Target, a HAD family hydrolase from Rossellomorea marisflavi: MIKAVCFDLDNTLLDRDKSLHSFLEDQYARLNMFEHVEKDPFMDRFIELDDRGYVWKDIVYETLIREFDLRGCTIEELLSDYLTHFHHHCIPLGPVEEVLKELRARGMLIGIISNGFHQFQSDNLKALSIHLYAHTILISESEGLRKPDKRIFQSIAGKMGVKVEECAFVGDHPINDVKGAKDAGMTSIWLRGDGYSVPDHADAIIDQLPDLMGVLRNLDVERPTLPRHNSSESI

Starting design, a 72-residue minibinder: MPRRRLPTDEEKAAFRAELEAEIEAFAEKQGLSPERLEQMLSWLKAAVGDPGYSFRQIRVALALLMKRVEEE

The two are predicted to dock like this:
Amino acid sequence: MIKAVCFDLDNTLLDRDKSLHSFLEDQYARLNMFEHVEKDPFMDRFIELDDRGYVWKDIVYETLIREFDLRGCTIEELLSDYLTHFHHHCIPLGPVEEVLKELRARGMLIGIISNGFHQFQSDNLKALSIHLYAHTILISESEGLRKPDKRIFQSIAGKMGVKVEECAFVGDHPINDVKGAKDAGMTSIWLRGDGYSVPDHADAIIDQLPDLMGVLRNLDVERPTLPRHNSSESI
Amino acid sequence: MPRRRLPTDEEKAAFRAELEAEIEAFAEKQGLSPERLEQMLSWLKAAVGDPGYSFRQIRVALALLMKRVEEE
């Protein structure tokens, strides 16, 4: 029986693609080094170089400074602006608060596991009000462990007072989330994400967060209808 | 591609030693408690060990952390 649901943040609860776009429009408008740079070419190039967050931002900004001949700025200034202003632009991926409220109403424990800098990810979680619903939040920088290391999945289950087998993990990354949670002994639920092949290890696939409720209901009623087991049913 | 150009163990150790010295000097100047100093050193250890962050990103994050601590 599933007693806890754990989530990734980026592209699971946070719409990182839309959030990034919103941030870039703001950065472009606020900072004067962009005065002679066309907005759409700059933003398109940032998004391409960023590779959905997998490329280090200093590499992204270094490349943009060179390609657009940006003057009067440093990589460090642009990085600092990114790290301190991104959270103003956080957009939830669908009806996040409604889904989290429903999970709480069903008596589920809610966990978050995010790979990232503690302050950056904490600011983004707070911007989405996720901290009001989560019972435990683990951010890889603060834990010294990151997905897909099974120890971070084991840690969140322990902190919530449940067994890993009583946890479901929802994420979009086939390896960090789906395989990582599965290898740790959790039920792994893939939230279908752009740019990934369907993972072999997913126990369930959802297209949007509200679909999670149907998946969890099916797991709660998955008792064999064939009474081949003579095991004690002490539950 | 965060894993491109990953630093060697020797480069990580040198970078960490450099920033530990900066943190210790900052803690002395600000009169930080031993607990707060330990928290900052632990943060650095975790950040350097994570291949998702470049050394430059870590330097910027440290500068932001120090500024936040000064404003407390």
């Amino acid at each position: 029986m599933i007693k806890a649901v754990c989530f990734d943040l980026d592209n699971t609860l946070l719409d990182r693609d839309k959030s990034l776009h919103s941030f870039l429009e703001d950065q472009y408008a606020r900072l004067n080094m962009f005065e002679h740079v066309e907005k759409d070419p700059f933003m398109d190039r940032f998004i391409e170089l960023d590779d959905r967050g997998y490329v280090w931002k200093d590499i992204v900004y270094e490349t943009l400074i060179r390609e657009f001949d940006l003057r009067g700025c440093t990589i460090e200034e642009l990085l600092s602006d990114y790290l301190t202003h991104f959270h103003h632009h956080c957009i939830p991926l669908g009806p996040v608060e409604e889904v989290l409220k429903e999970l709480r109403a069903r008596g589920m424990l809610i966990g978050i596991i995010s790979n990232g800098f503690h302050q950056f990810q904490s600011d983004n979680l707070k911007a989405l009000s996720i901290h009001l619903y989560a019972h435990t939040i683990l951010i890889s920088e603060s834990e010294g462990l990151r997905k897909p290391d099974k120890r971070i999945f084991q840690s969140i289950a322990g902190k919530m007072g449940v067994k890993v087998e009583e946890c479901a993990f929802v994420g979009d990354h086939p390896i960090n989330d789906v395989k990582g949670a599965k290898d740790a002994g959790m039920t792994s639920i893939w939230l279908r994400g752009d740019g990934y092949s369907v993972p072999d290890h997913a126990d369930a696939i959802i297209d949007q967060l509200p679909d999670l409720m149907g998946v969890l209901r099916n797991l709660d009623v998955e008792r064999p209808t064939l009474p081949r087991h003579n095991s004690s049913e002490s539950i | 591609m965060p894993r491109r150009r990953l630093p060697t163990d020797e480069e990580k150790a040198a970078f960490r030693a450099e920033l530990e010295a900066e943190i210790e000097a900052f803690a002395e100047k600000q009169g930080l408690s031993p607990e707060r100093l330990e928290q900052m050193l632990s943060w650095l250890k975790a950040a350097v060990g994570d291949p998702g962050y470049s050394f430059r990103q870590i330097r910027v994050a440290l500068a932001l952390l120090m500024k936040r601590v000064e404003e407390e």

The site centred on two target aromatics, W56 and F117, with the acidic D58, E76 and E141 nearby and a helical patch around L79 and L83. The binder laid helix 3 along that patch, met W56 and F117 with the preceding loop, and reached E141 from helix 2. Nothing was measured: all structures and effects on binding were computed.

## Mutant 1: A47K and R68N

The predicted effect of A47K with R68N on binding was strongly unfavorable. Binder A47 had only grazed target F117 and E141, while binder R68 had rested against target Q119. The mutant could not be placed reliably on the target, so there were no new contacts to inspect. A long lysine may have crowded position 47, but either mutation could have been responsible. The starting design remained the baseline.

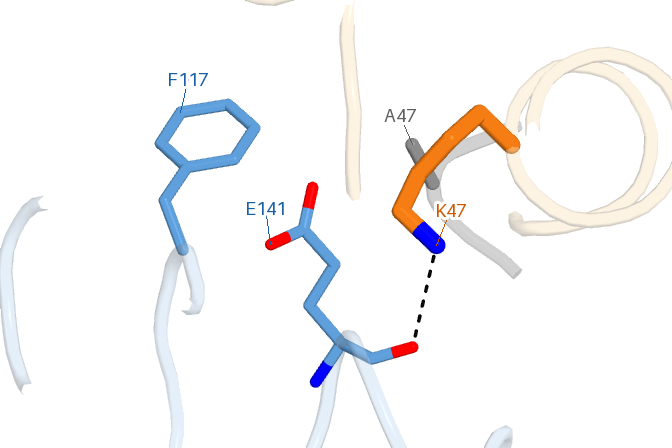
A47K beside target F117 and E141, with the old side chain in gray, the new one in orange and target residues in blue. Each close-up shows one of several predicted models, with close polar atoms joined by dashes; the discussion ignores those that don't recur across predictions.

## Mutant 2: R5F and R56Y

Relative to the baseline, R5F with R56Y greatly weakened the modelled association. Binder R5 had hardly reached target W56, but R56 on helix 3 had formed salt bridges with target D58 and E76 and lain against I75 and L79. No dependable complex emerged. A rigid, neutral ring may have fitted poorly between those acids, although R5F could also have contributed.

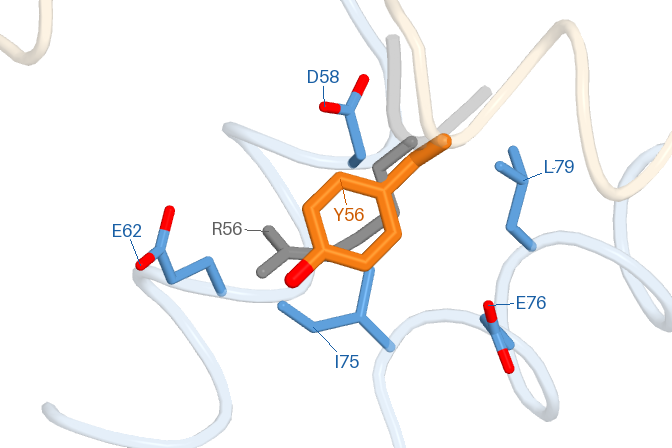
R56Y with target D58, E62, I75, E76 and L79.

## Mutant 3: L64Y

For L64Y, predicted binding was much lower. The leucine on binder helix 3 had sat against target L83 and T84, and the tyrosine version had no convincing bound arrangement. As the only mutation, it accounted for the loss, probably because a larger ring with a polar tip did not fit where a leucine had.

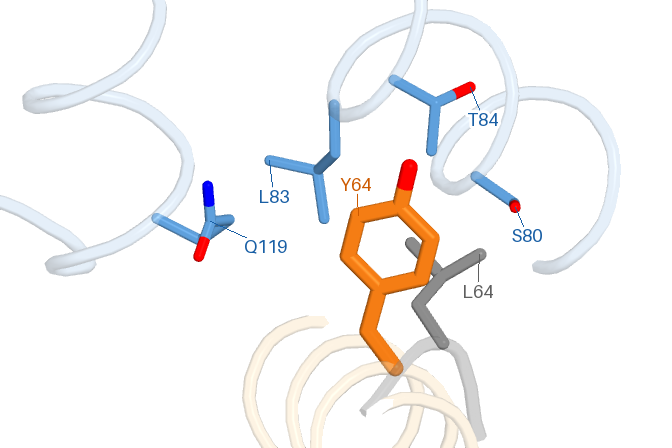
L64Y with target S80, L83, T84 and Q119.

## Mutant 4: R3K and R56A

The computed effect of R3K with R56A on binding was unfavorable. Binder position 3 made no lasting target contact with either side chain. At binder 56, alanine still touched target D58 but gave up both salt bridges and the packing against I75, E76 and L79. That made R56A the likelier cause, though it was not isolated.

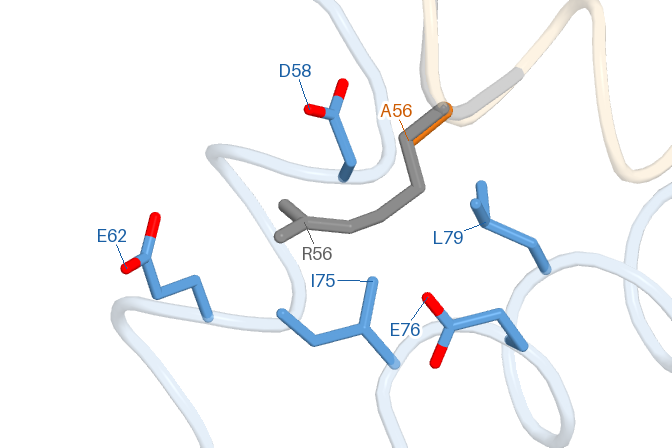
R56A among target D58, E62, I75, E76 and L79.

## Mutant 5: A46R and R68M

Compared with the baseline, A46R plus R68M weakened the predicted association. On binder helix 2, A46 had leaned on target E141, whereas arginine hydrogen-bonded to that residue's backbone and reached target S142 and G144. Binder M68 met target Q119 as R68 had. The contacts did not explain the loss, and the pair was discarded despite its extra hydrogen bond.

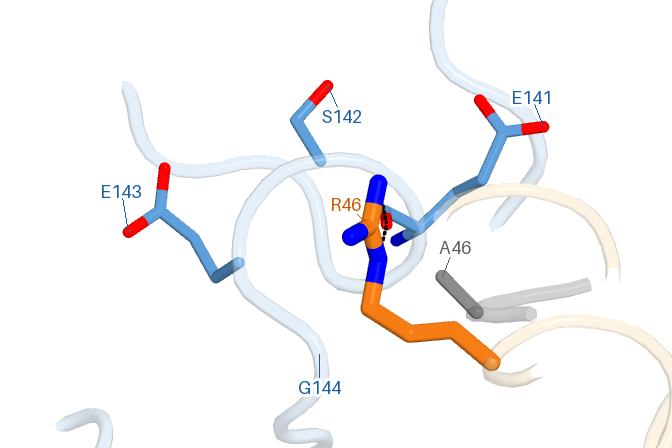
A46R near target E141, S142, E143 and G144.

## Mutant 6: A47M and Y53V

With A47M and Y53V, modelled binding was lower. Binder M47 made fuller contact with target F117 and E141 than alanine had. In the binder loop, Y53 had packed against target G116 and F117 and hydrogen-bonded to their backbone, and valine kept only the F117 packing.

Binder W43 also lost its packing against target E141, as did binder Q57 against target W56 and F117. Adding bulk in one spot and removing it in another may have unsettled the neighbouring side chains.

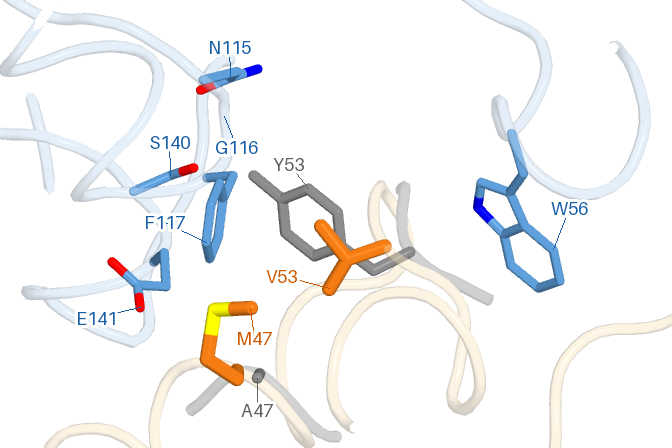
Y53V and A47M with target W56, G116, F117 and E141.

## Mutant 7: S54H

The prediction for S54H was a strongly unfavorable effect on binding. This binder loop serine had nestled against target W56 while hydrogen-bonding to D58. With histidine, the binder's position on the target was uncertain. The ring probably could not reproduce the close fit and hydrogen bond of a small hydroxyl side chain.

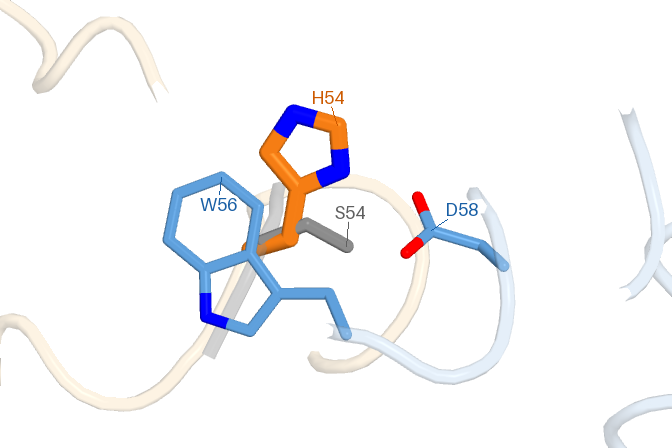
S54H beside target W56 and D58.

## Mutant 8: Y53F and R56V

Relative to the baseline, still the starting design, Y53F with R56V strengthened the predicted association. Binder F53 lost tyrosine's hydrogen bonding but stayed against target G116 and F117 and added E141. Binder V56 kept only a contact with target D58, without salt bridges. Binder A46 also eased away from target E141, and binder P51 lost its backbone hydrogen bond to target W56.

With so much lost, the contacts explained the gain poorly. A purely nonpolar ring may have seated better at 53, but neither mutation could be credited alone. The pair became the new baseline.

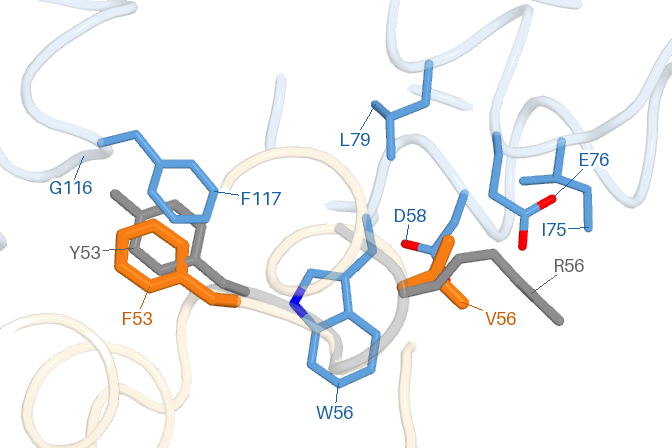
Y53F and R56V with target W56, D58, E76, L79, G116 and F117.

## Mutant 9: S54A and V60I

For S54A with V60I, computed binding was far lower, and no trustworthy complex was obtained. Alanine removed the hydroxyl that binder S54 had offered target D58. Isoleucine added bulk where binder V60 had fitted against target E76, L79 and S80. Together with S54H, this suggested that the serine's hydrogen bond mattered, though crowding at 60 remained possible.

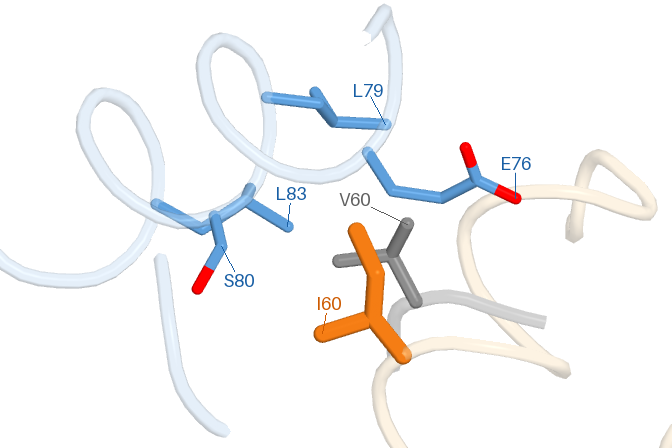
V60I with target E76, L79, S80 and L83.

## Mutant 10: R5M and P51D

R5M with P51D had an unfavorable predicted effect on binding. Binder position 5 had no stable contact before or after. Binder P51 had brushed target W56 and R146, while aspartate brushed only W56 and formed no salt bridge with the arginine. At the binder's N-terminus, P2 picked up target V55 and M1 left target L49. Losing proline's rigidity may have loosened the loop, but these small shifts did not settle the cause.

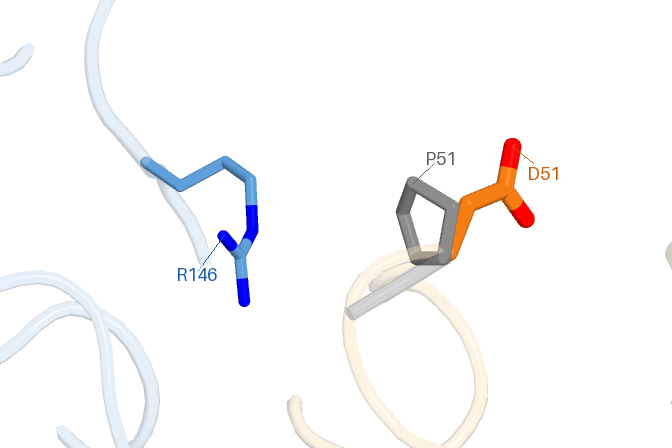
P51D near target R146.

## Mutant 11: A46N and Q57E

Against the baseline, A46N plus Q57E strengthened the modelled association. Where binder A46 had scarcely met target E141, asparagine hydrogen-bonded to its backbone and touched target G144. On binder helix 3, E57 retained glutamine's packing against target W56, L79 and F117. It also made a hydrogen bond to the target K57 backbone, which Q57 had made in the starting design but since lost. The backbone bond from binder P51 to target W56 returned too.

These bonds may together have outweighed placing a negative charge near target D58. Both mutations were carried forward, their separate contributions unknown.

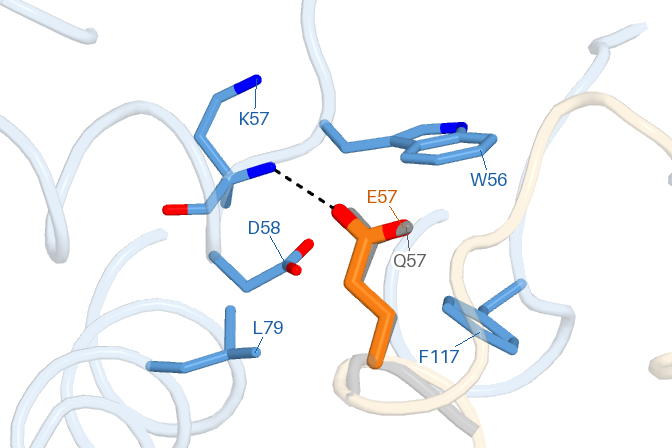
Q57E with target W56, K57, D58, L79 and F117.

## Mutant 12: W43F

For W43F, predicted binding was higher. The tryptophan on binder helix 2 had both touched and hydrogen-bonded to target E141. Phenylalanine gave up the bond, kept the packing and gained target F117. Nonpolar contact with that ring was apparently worth more than the indole's hydrogen bond, and W43F joined the baseline.

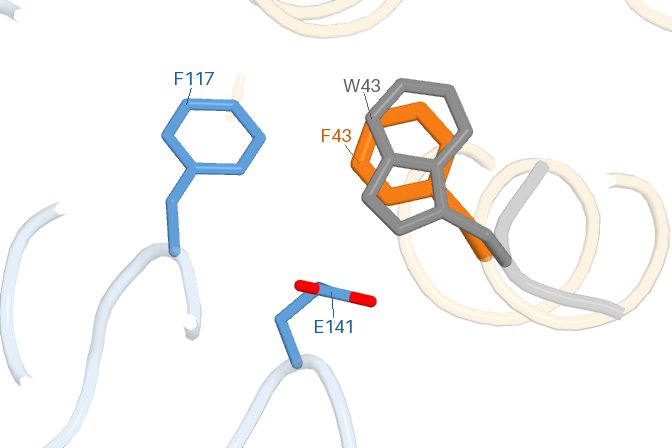
W43F beside target F117 and E141.

## Mutant 13: F53L

The computed effect of F53L on binding was roughly neutral. In the binder loop, leucine kept the contacts with target F117 and E141 but lost G116. Meanwhile binder P51 met target R146, binder I58 met target F117, and binder R68 hydrogen-bonded to target Q119, perhaps compensating. A sizeable hydrophobe seemed sufficient here, but without a gain the baseline kept F53.

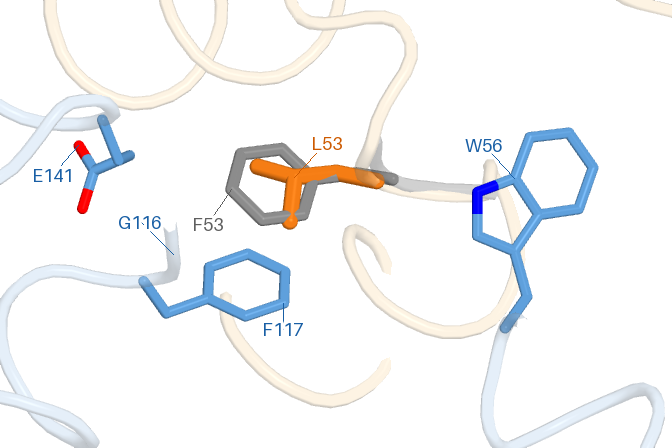
F53L with target W56, G116, F117 and E141.

## Mutant 14: E57R and L64M

Relative to the baseline, E57R with L64M sharply weakened the predicted association. Binder E57 had lain among target W56, L79 and F117 while bonding to the K57 backbone, and binder L64 had covered target L83 and T84. The mutant gave no credible binding mode. Although arginine could in principle pair with target D58, it may have been too long, and its side chain could not accept a hydrogen bond. L64M may have shared the blame.

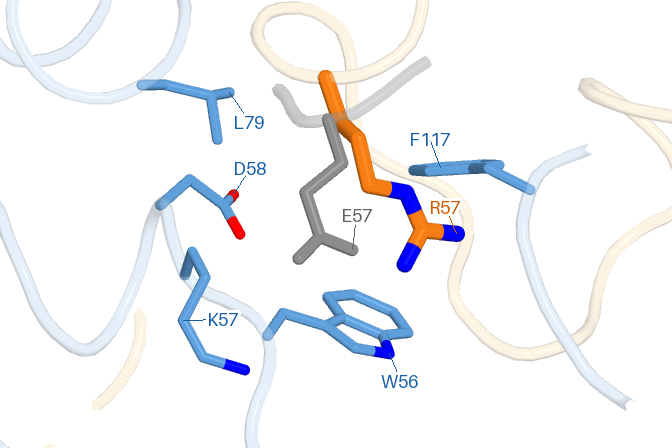
E57R among target W56, K57, D58, L79 and F117.

## Mutant 15: F43Y and A61L

With F43Y and A61L, expected binding was lower. The binder's ring at 43 moved from target F117 and E141 to H118 and S142. On binder helix 3, L61 kept alanine's contact with target F117 and added L83, while binder L64 gained target S80. Losing the ring contact with F117 was a plausible cost, whether the new hydroxyl or the larger leucine caused the shift.

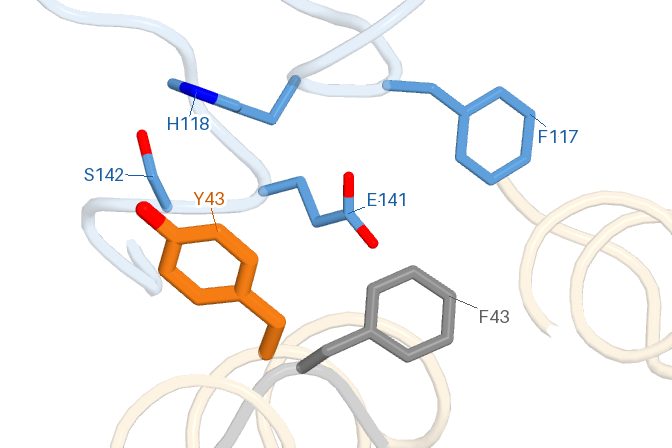
F43Y with target F117, H118, E141 and S142.

## Mutant 16: R4K and R5K

The modelled effect of R4K with R5K on binding was unfavorable. In the baseline, binder R4 lay against target I59 and formed a salt bridge with E62. Lysine kept I59 and reached W56 but lost the bridge, and binder position 5 lost its faint touch on target W56. New hydrogen bonds from binder N46 to the target S142 backbone and binder R68 to target Q119 did not rescue the mutant. With charge unchanged, arginine's reach and shape probably mattered.

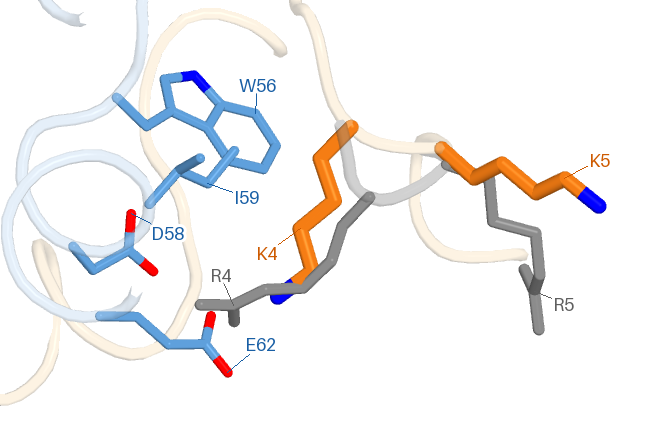
R4K and R5K with target W56, D58, I59 and E62.

## Mutant 17: A47I

Compared with the baseline, A47I weakened the computed association. Alanine on binder helix 2 had only skimmed target F117. Isoleucine pressed against both F117 and E141, but binder F43 lost its own contact with F117. The larger side chain seemed to displace a more useful neighbour, consistent with the losses in the pairs containing A47K and A47M.

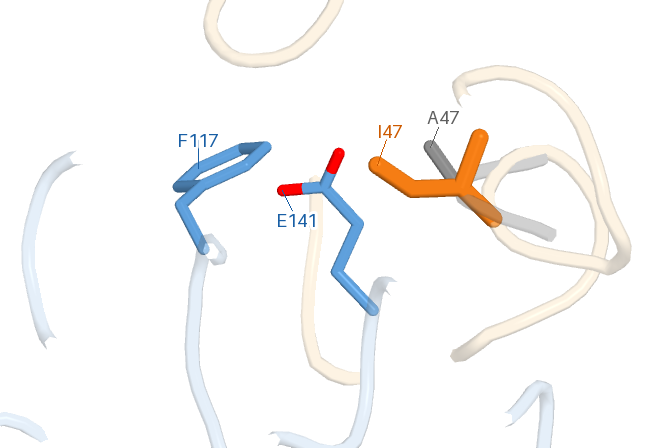
A47I beside target F117 and E141.

## The resulting design

The best design was mutant 12, carrying W43F, A46N, Y53F, R56V and Q57E: MPRRRLPTDEEKAAFRAELEAEIEAFAEKQGLSPERLEQMLSFLKNAVGDPGFSFVEIRVALALLMKRVEEE

Its predicted binding was far better than that of the starting design, and its interface was modelled with confidence.

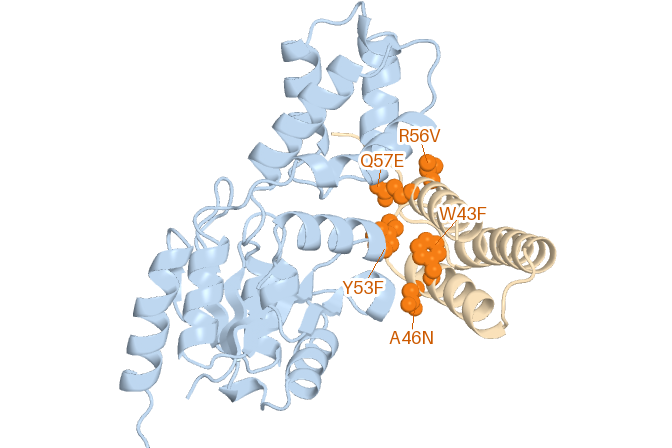
The final complex, with the target in pale blue, the binder in pale orange and the side chains that differ from the start as orange spheres.

## What the predictions favored

Around target F117, the predictions favored nonpolar side chains: phenylalanine at binder 43, phenylalanine or leucine at 53, and a small alanine at 47. Along the target's L79 and L83 patch, the best design kept binder V60, A61 and L64, although only position 64 was tested alone.

The favored polar groups were binder S54 facing target D58, binder N46 and E57 bonding to the target backbone at E141 and K57, and binder R4 pairing with target E62. Much of that evidence came from paired mutations. The salt bridges at binder 56 were dispensable, at least when valine arrived together with F53.

On the binder, the predictions argued against enlarging 47, replacing S54 or putting tyrosine at 64. Less certainly, they disfavored tyrosine at 43 or 56, alanine at 56, arginine at 46 or 57, valine at 53 and lysine at 4. Overall they favored closely fitting side chains that left room for their neighbours around target W56 and F117.